A tyrosine on a strand of ISG15, a ubiquitin-like modifier, stands out in a binding site otherwise made largely of aliphatic and charged side chains. The binder is a 67-residue minibinder with two helices and an acidic tail.

Target sequence: MALWLSVKLLSGETHRLEVTSTTTVSAFKAQIAKKTGVSPYQQKLACQNGAYVELRDGSRLSDYQLKPGDIILLVVKSEEPITIFVKNDKGRTGTYTVLPSDGVTQFKGRVQQQESIQAEQFWLSFEGKPLEDGHKLGDYNIAPHCTIFLHLRLRGG

Starting binder sequence: NEVEEFIRLIRLYLFLKLKDAKSEESRRRAIAYAIRKLRKFIRRLRGEDDDDDEEEEEEEEEEEENQ

The two are predicted to dock like this:
Amino acid sequence: MALWLSVKLLSGETHRLEVTSTTTVSAFKAQIAKKTGVSPYQQKLACQNGAYVELRDGSRLSDYQLKPGDIILLVVKSEEPITIFVKNDKGRTGTYTVLPSDGVTQFKGRVQQQESIQAEQFWLSFEGKPLEDGHKLGDYNIAPHCTIFLHLRLRGG
Amino acid sequence: NEVEEFIRLIRLYLFLKLKDAKSEESRRRAIAYAIRKLRKFIRRLRGEDDDDDEEEEEEEEEEEENQ
């Protein structure tokens, strides 16, 4: 059931991680971040399963036919800030500079301050998907100049 | 063996860096970094030259000068 993988950097640094075949690449990067301190958005992961392949967010580890003990190369990349927009409940657009590694919860706090709405009273969406606490902006493929929509939580009020 | 494993890591590294590289400079930096790591690995296997080097370690050299 459990599958262990060897995450290695060219520095010689090695980390053993245990996962399941249903673990997503995003969750795997979060486990790596917990062990290494490297933000998931600074991580590029590759393996060889015949051909060389990069592990993509939004896929599962089972998509890559990994075996126990397989080696995953980790390369650390720089993160660049991006400019994005939030369209509020009244149709007005706010501008934010963020990093893909910024957390949704952290970002909602910035929106709360700018819009003067408590974070508990709204949720955000991008391309029809709610942005969930515990995730990062990069998890949603948020790109420069994209627009995120603010929605009020009318119940609970 | 250790050598084959390390060569596989080098190839994976180059795969990742070169497929996304946007400039000739970025490609050269990736290749130079890979060569430096390979030389360091080989010196360690020989057991002699690593003890005397003050090395740039731990931090990868990335394109800090893409300005």

Binder helix 1 lies across the target's strands, from Lys8 and Leu10 past Leu73 and Val75 to Lys44, Glu54 and that tyrosine, Tyr52. All structures and binding effects here are computed, so however plausible, they remain unmeasured predictions. Each variant is built on and compared with the working design, the best so far.

## Variant 1: position 15

Binder Phe15, in helix 1, rests against target Ala46, Tyr52, Val53 and Glu54. With p.Phe15Leu, predicted affinity decreases sharply. Leucine keeps only Tyr52, and binder Lys19 loses its salt bridge to target Glu54. The smaller side chain probably cannot span this patch as a ring does.

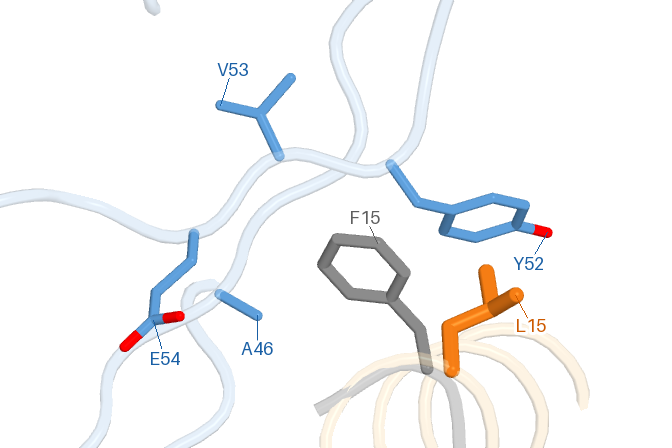
p.Phe15Leu near target Ala46, Tyr52, Val53 and Glu54, with the old side chain gray, the new one orange and target residues blue. The close-ups each come from a single predicted structure, whose polar contacts are dashed; the discussion ignores those that don't recur across predictions.

## Variant 2: positions 15, 19 and 20

p.Phe15Leu + p.Lys19Val + p.Asp20Glu alters the same ring and the binder's salt bridges from Lys19 to target Glu54 and from Asp20 to target Lys44. This variant is much less likely to bind, by the model. The binder shifts, and neither Leu15 nor Val19 holds a steady contact, although Glu20 still pairs with target Lys44. Leu15 is costly alone, so the other replacements cannot be judged.

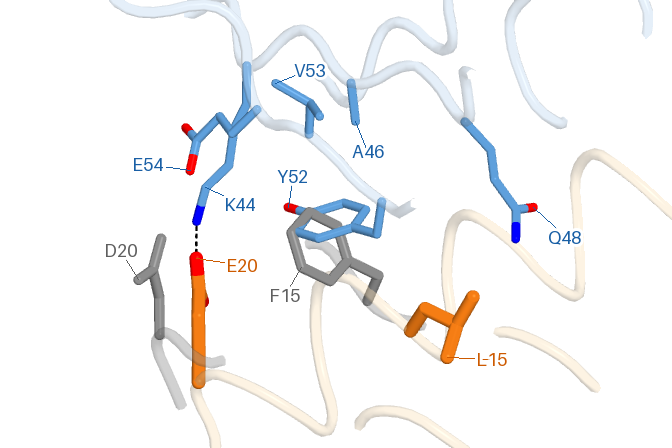
p.Phe15Leu and p.Asp20Glu near target Lys44, Ala46, Tyr52 and Glu54.

## Variant 3: position 13

In helix 1, binder Tyr13 touches target Leu10 and Val75. The replacement p.Tyr13Arg is expected to reduce affinity. Arginine reaches only Leu10, and binder Lys19 and Lys37 lose packing against the target. A flexible, charged chain is probably a poorer cover for these nonpolar residues than a ring.

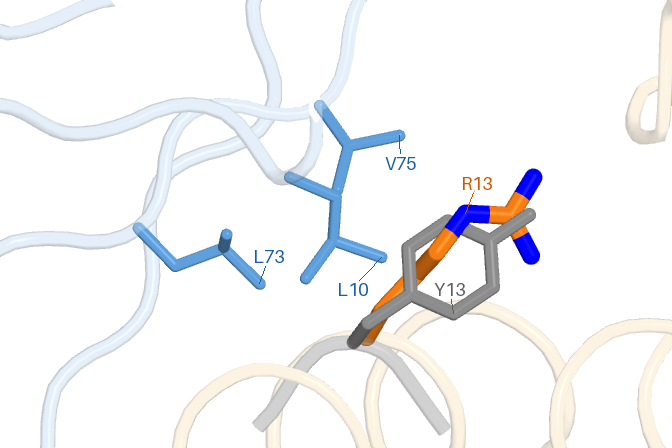
p.Tyr13Arg near target Leu10, Leu73 and Val75.

## Variant 4: positions 16, 37 and 57

p.Leu16Val + p.Lys37Gln + p.Glu57Arg spans the binder. Leu16 contacts target Lys44, Ala46, Glu54 and Val75; Lys37, in helix 2, touches target Leu10; and Glu57, in the tail, has no steady partner. Predicted affinity increases, and this becomes the working design.

Val16 retains target Lys44 and Val75, and Gln37 retains Leu10. Arg57 forms a salt bridge with target Glu13, hydrogen-bonds to the Thr36 backbone and lies against Leu9, Val38 and Val76. Binder Phe6 and Lys17 gain target Leu10 and Val75 respectively, while binder Phe15 loses Ala46 and Glu54. The added contacts may help, but no single replacement can be credited.

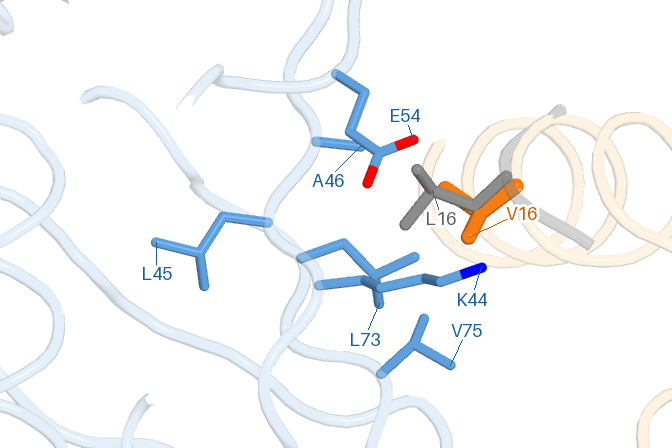
p.Leu16Val near target Lys44, Ala46, Glu54 and Val75.

## Variant 5: position 15

Binder Phe15 now touches only target Tyr52 and Val53. With p.Phe15Trp, the binder is more likely to bind, by the model, and the replacement is carried forward. Tryptophan keeps both and regains target Glu54, though binder Arg11 loosens from Tyr52 and Arg57 from Val38. The broader ring probably covers this strand better, consistent with leucine's poor showing.

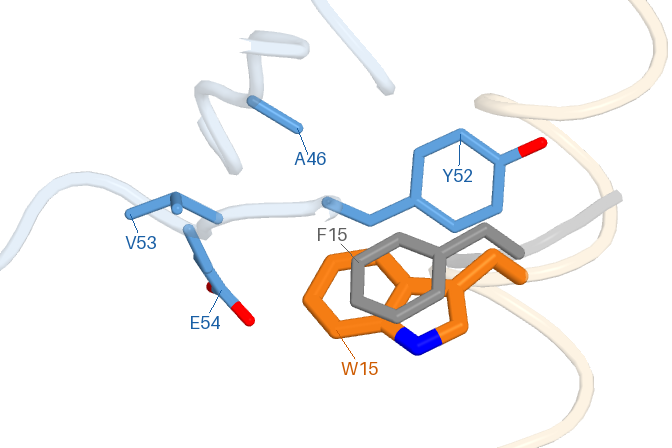
p.Phe15Trp near target Ala46, Tyr52, Val53 and Glu54.

## Variant 6: positions 5, 9 and 56

In p.Glu5Arg + p.Leu9Tyr + p.Glu56Ile, the binder gives up Glu5, which pairs with target Lys8 and touches Ile71; Leu9, which lies against target Lys8 and Leu73; and Glu56, which grazes target Ser11. A large decrease in predicted affinity follows. Arg5 and Ile56 find no steady partner, and Tyr9 trades target Leu73 for Ile71. Charge reversal beside Lys8 and altered packing are both plausible causes.

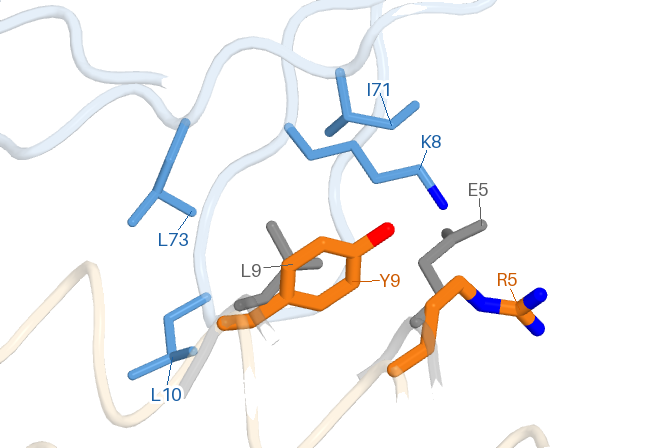
p.Leu9Tyr and p.Glu5Arg near target Lys8, Leu10, Ile71 and Leu73.

## Variant 7: position 11

Binder Arg11 only brushes target Tyr52. After p.Arg11Lys, predicted affinity is essentially unchanged, and the working design stays. Lysine keeps the charge and the same faint contact, suggesting that arginine offers nothing special here.

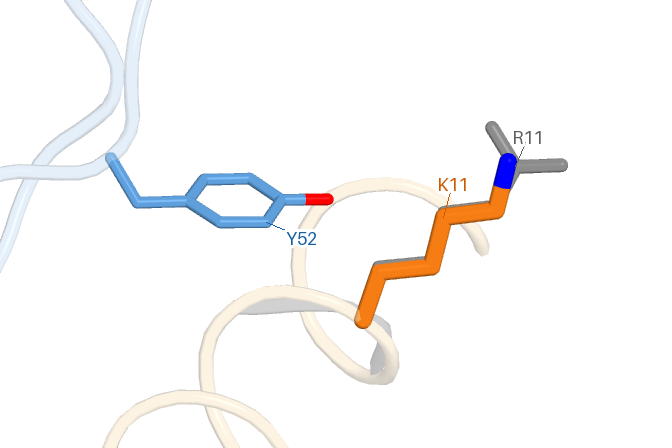
p.Arg11Lys beside target Tyr52.

## Variant 8: positions 1, 56 and 61

p.Asn1Ser + p.Glu56Asp + p.Glu61Ala changes binder loop residues, of which only Glu56 grazes the target, at Ser11. The variant is about as likely to bind, by the model, and is not kept. Ser1 and Asp56 have no steady contacts, and Ala61 just reaches target Ser78. These positions seem peripheral.

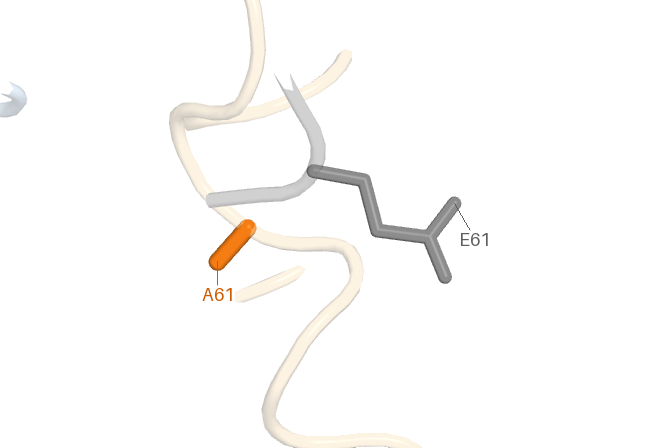
p.Glu61Ala, with the old binder laid onto the new pose and no target residue close enough to draw.

## Variant 9: positions 8, 12 and 62

Binder Leu12 sits against target Ala46, Cys47, Tyr52 and Leu73, while binder Arg8 and Glu62 skim target Gln48 and Ser78 respectively. p.Arg8Asp + p.Leu12Phe + p.Glu62Ile is expected to reduce affinity greatly.

Asp8 hydrogen-bonds to target Gln48 and, through the backbone, to Tyr52. Phe12 loses target Cys47 but adds Lys44, Leu45 and Val75, and Ile62 has no steady partner. The binder shifts, and Trp15 loses target Tyr52, Val53 and Glu54. The bulkier Phe12 may displace the helix, though Asp8 could contribute. New contacts evidently need not make up for lost ones.

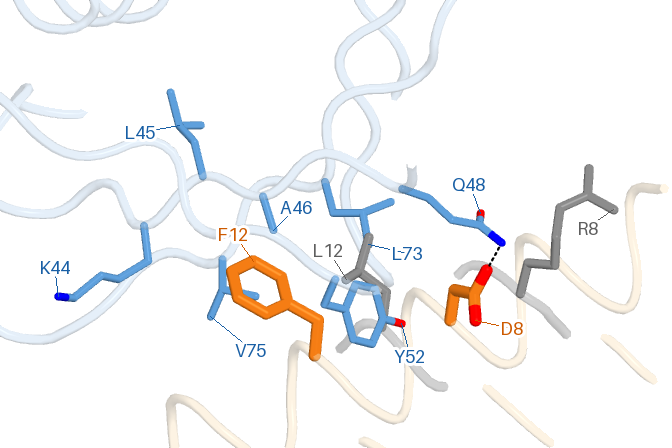
p.Leu12Phe and p.Arg8Asp near target Ala46, Gln48, Tyr52, Leu73 and Val75.

## Variant 10: positions 16, 61 and 64

p.Val16Leu + p.Glu61Ala + p.Glu64Asp replaces binder Val16, which touches target Lys44 and Val75, and tail residues with no steady partners. Predicted affinity holds level, so the working design remains. Leu16 recovers target Ala46 and Glu54, and Ala61 grazes Ser78. Like charges approach each other, binder Asp64 near target Glu80 and binder Lys19 near target Arg56. Either aliphatic residue appears acceptable at 16, making valine a doubtful source of variant 4's gain.

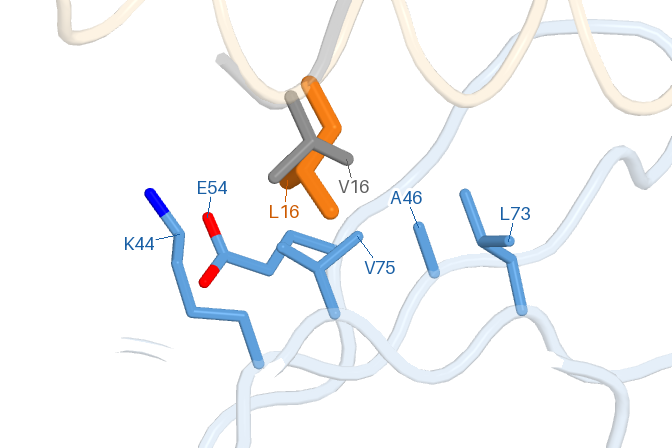
p.Val16Leu near target Lys44, Ala46, Glu54 and Val75.

## Variant 11: positions 8, 10 and 56

Binder Ile10 lies against target Leu10, while binder Arg8 and Glu56 lightly touch target Gln48 and Ser11 respectively. p.Arg8Gln + p.Ile10Leu + p.Glu56Asn is expected to leave affinity much as it is, and is not adopted. Each new residue repeats its predecessor's contact, and leucine presumably supplies a similar nonpolar surface.

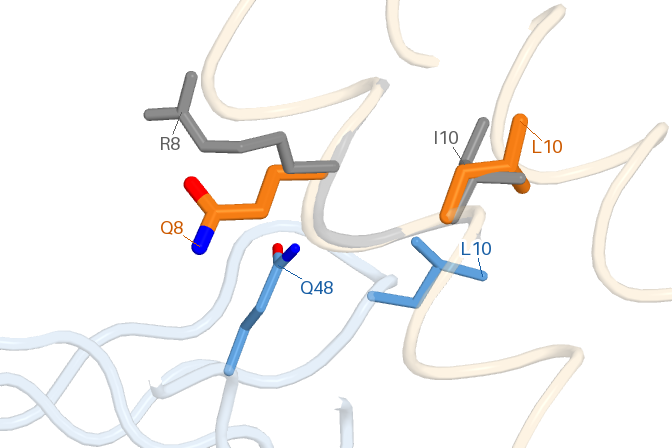
p.Ile10Leu and p.Arg8Gln near target Leu10 and Gln48.

## Variant 12: positions 5, 10 and 20

p.Glu5Lys + p.Ile10Arg + p.Asp20Ser replaces the binder acids paired with target Lys8 and Lys44, along with the isoleucine against target Leu10. By the model, the result is far less likely to bind. No reliable pose emerges, so new contacts cannot be read. Removing the acids while putting a charge beside a nonpolar residue is a plausible explanation.

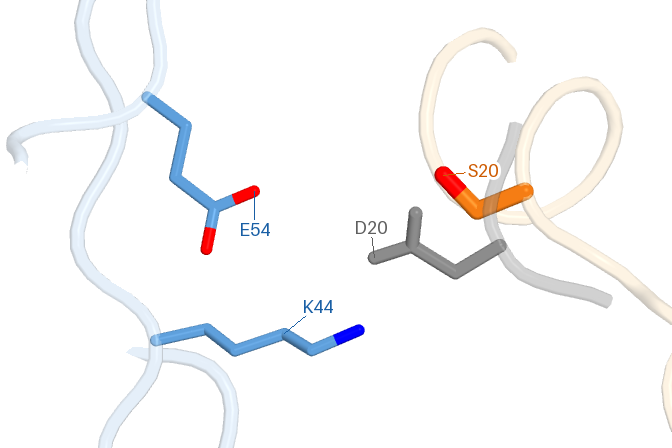
p.Asp20Ser near target Lys44 and Glu54, with the variant laid onto the earlier design's pose.

## Variant 13: positions 16, 20 and 56

Binder Val16 touches target Lys44 and Val75, Asp20 pairs with target Lys44 while lying near the like-charged Glu54, and Glu56 grazes target Ser11. For p.Val16Tyr + p.Asp20Phe + p.Glu56Gln, predicted affinity decreases.

Tyr16 adds target Glu54, Phe20 makes only a backbone hydrogen bond with target Lys136, and Gln56 still grazes Ser11. Binder Glu5, Lys19 and position 20 all lose their salt bridges, and Trp15 loses target Glu54. These losses probably outweigh the packing gained by binder Leu9 and Tyr13.

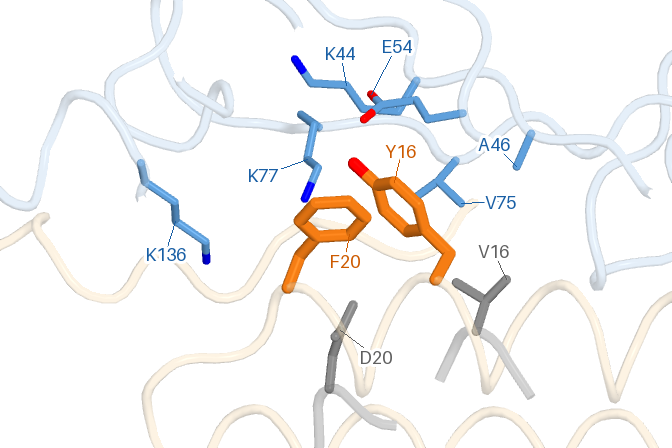
p.Val16Tyr and p.Asp20Phe near target Lys44, Glu54, Val75 and Lys136.

## Variant 14: positions 44, 57 and 67

p.Arg44His + p.Arg57Tyr + p.Gln67Glu replaces binder Arg44, which skims target Ser11 from helix 2; Arg57, which engages target Leu9, Glu13 and Thr36; and Gln67, which has no steady partner. Predicted affinity barely moves, and the working design stands. None of the new residues holds a contact. Arg57's interactions thus look dispensable, and the contacts leave variant 4's gain unexplained.

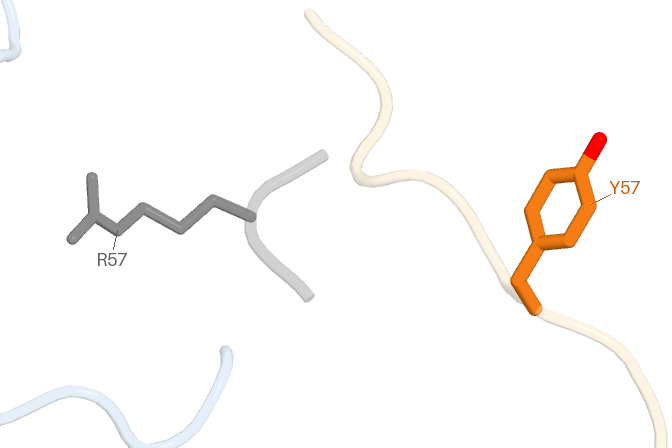
p.Arg57Tyr, with the old binder laid onto the new pose and no target residue near enough to show.

## Variant 15: position 60

Binder Glu60, in the tail, makes no lasting contact. p.Glu60Asp is expected to have little effect on affinity and is not retained. Aspartate preserves the charge and only brushes target Ser78, probably too lightly to matter.

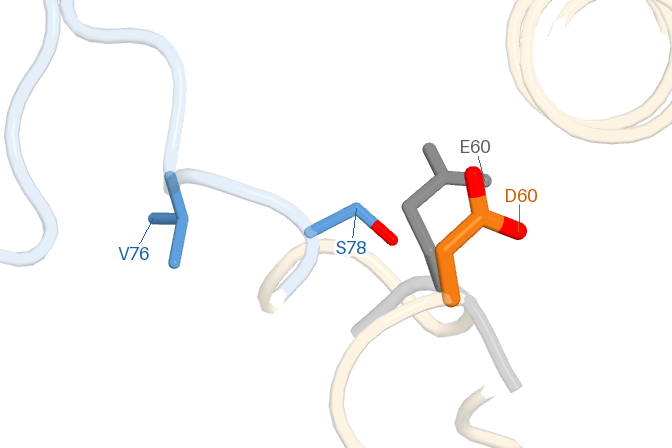
p.Glu60Asp near target Val76 and Ser78.

## Variant 16: positions 8, 9 and 16

Binder Arg8 grazes target Gln48, Leu9 rests on target Lys8 and Leu73, and Val16 meets target Lys44 and Val75. With p.Arg8Asn + p.Leu9Trp + p.Val16Arg, predicted affinity decreases steeply. The model gives no dependable pose. Trp9 may crowd the interface and Arg16 may repel target Lys44, but their effects cannot be separated.

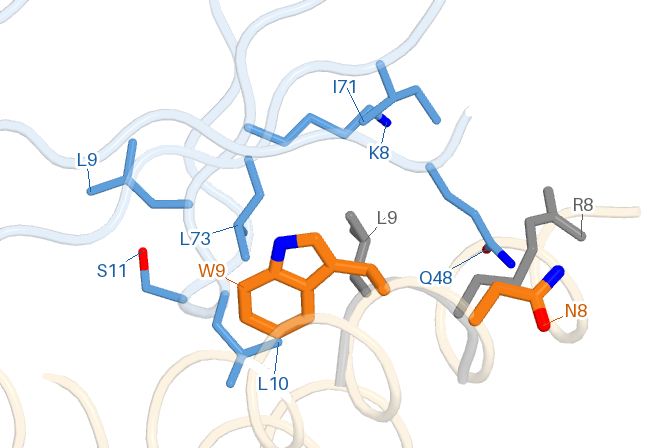
p.Leu9Trp and p.Arg8Asn near target Lys8, Leu10, Gln48 and Leu73, with the variant laid onto the earlier design's pose.

## What the target wants

The best design is variant 5, which carries p.Phe15Trp + p.Leu16Val + p.Lys37Gln + p.Glu57Arg. Its interface is confidently modelled, and its predicted affinity is far above that of the starting binder.

Final binder sequence: NEVEEFIRLIRLYLWVKLKDAKSEESRRRAIAYAIRQLRKFIRRLRGEDDDDDEEEREEEEEEEENQ

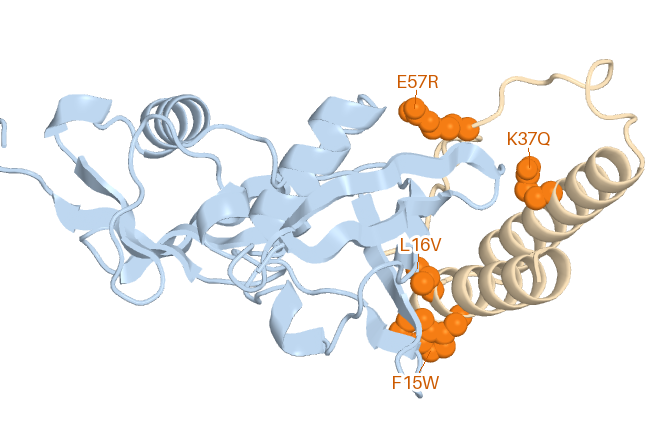
The final complex, with the target pale blue, the binder pale orange and side chains that differ from the start as orange spheres.

The predictions favor an interface carried by binder helix 1. Single replacements give the clearest evidence: position 15 wants a broad aromatic ring over target Tyr52, Val53 and Glu54, with tryptophan ahead of phenylalanine and leucine far behind. At 13, tyrosine suits target Leu10 and Val75 better than arginine does.

Combined replacements suggest, less firmly, that the surrounding binder positions need moderate aliphatic side chains: leucine at 9 and 12 against target Leu73, isoleucine or leucine at 10 against target Leu10, and valine or leucine at 16 against target Val75. They also favor keeping binder Glu5, Lys19 and Asp20 opposite target Lys8, Glu54 and Lys44 respectively.

The tail tolerates a range of changes, as do binder positions 11 and 44 for the replacements tried. The changes to avoid are those found in variants with lower predicted affinity: losing the ring at 13 or 15, adding aromatic bulk at 9, 12 or 16, placing positive charge at 5, 10 or 16, and removing the acid at 20.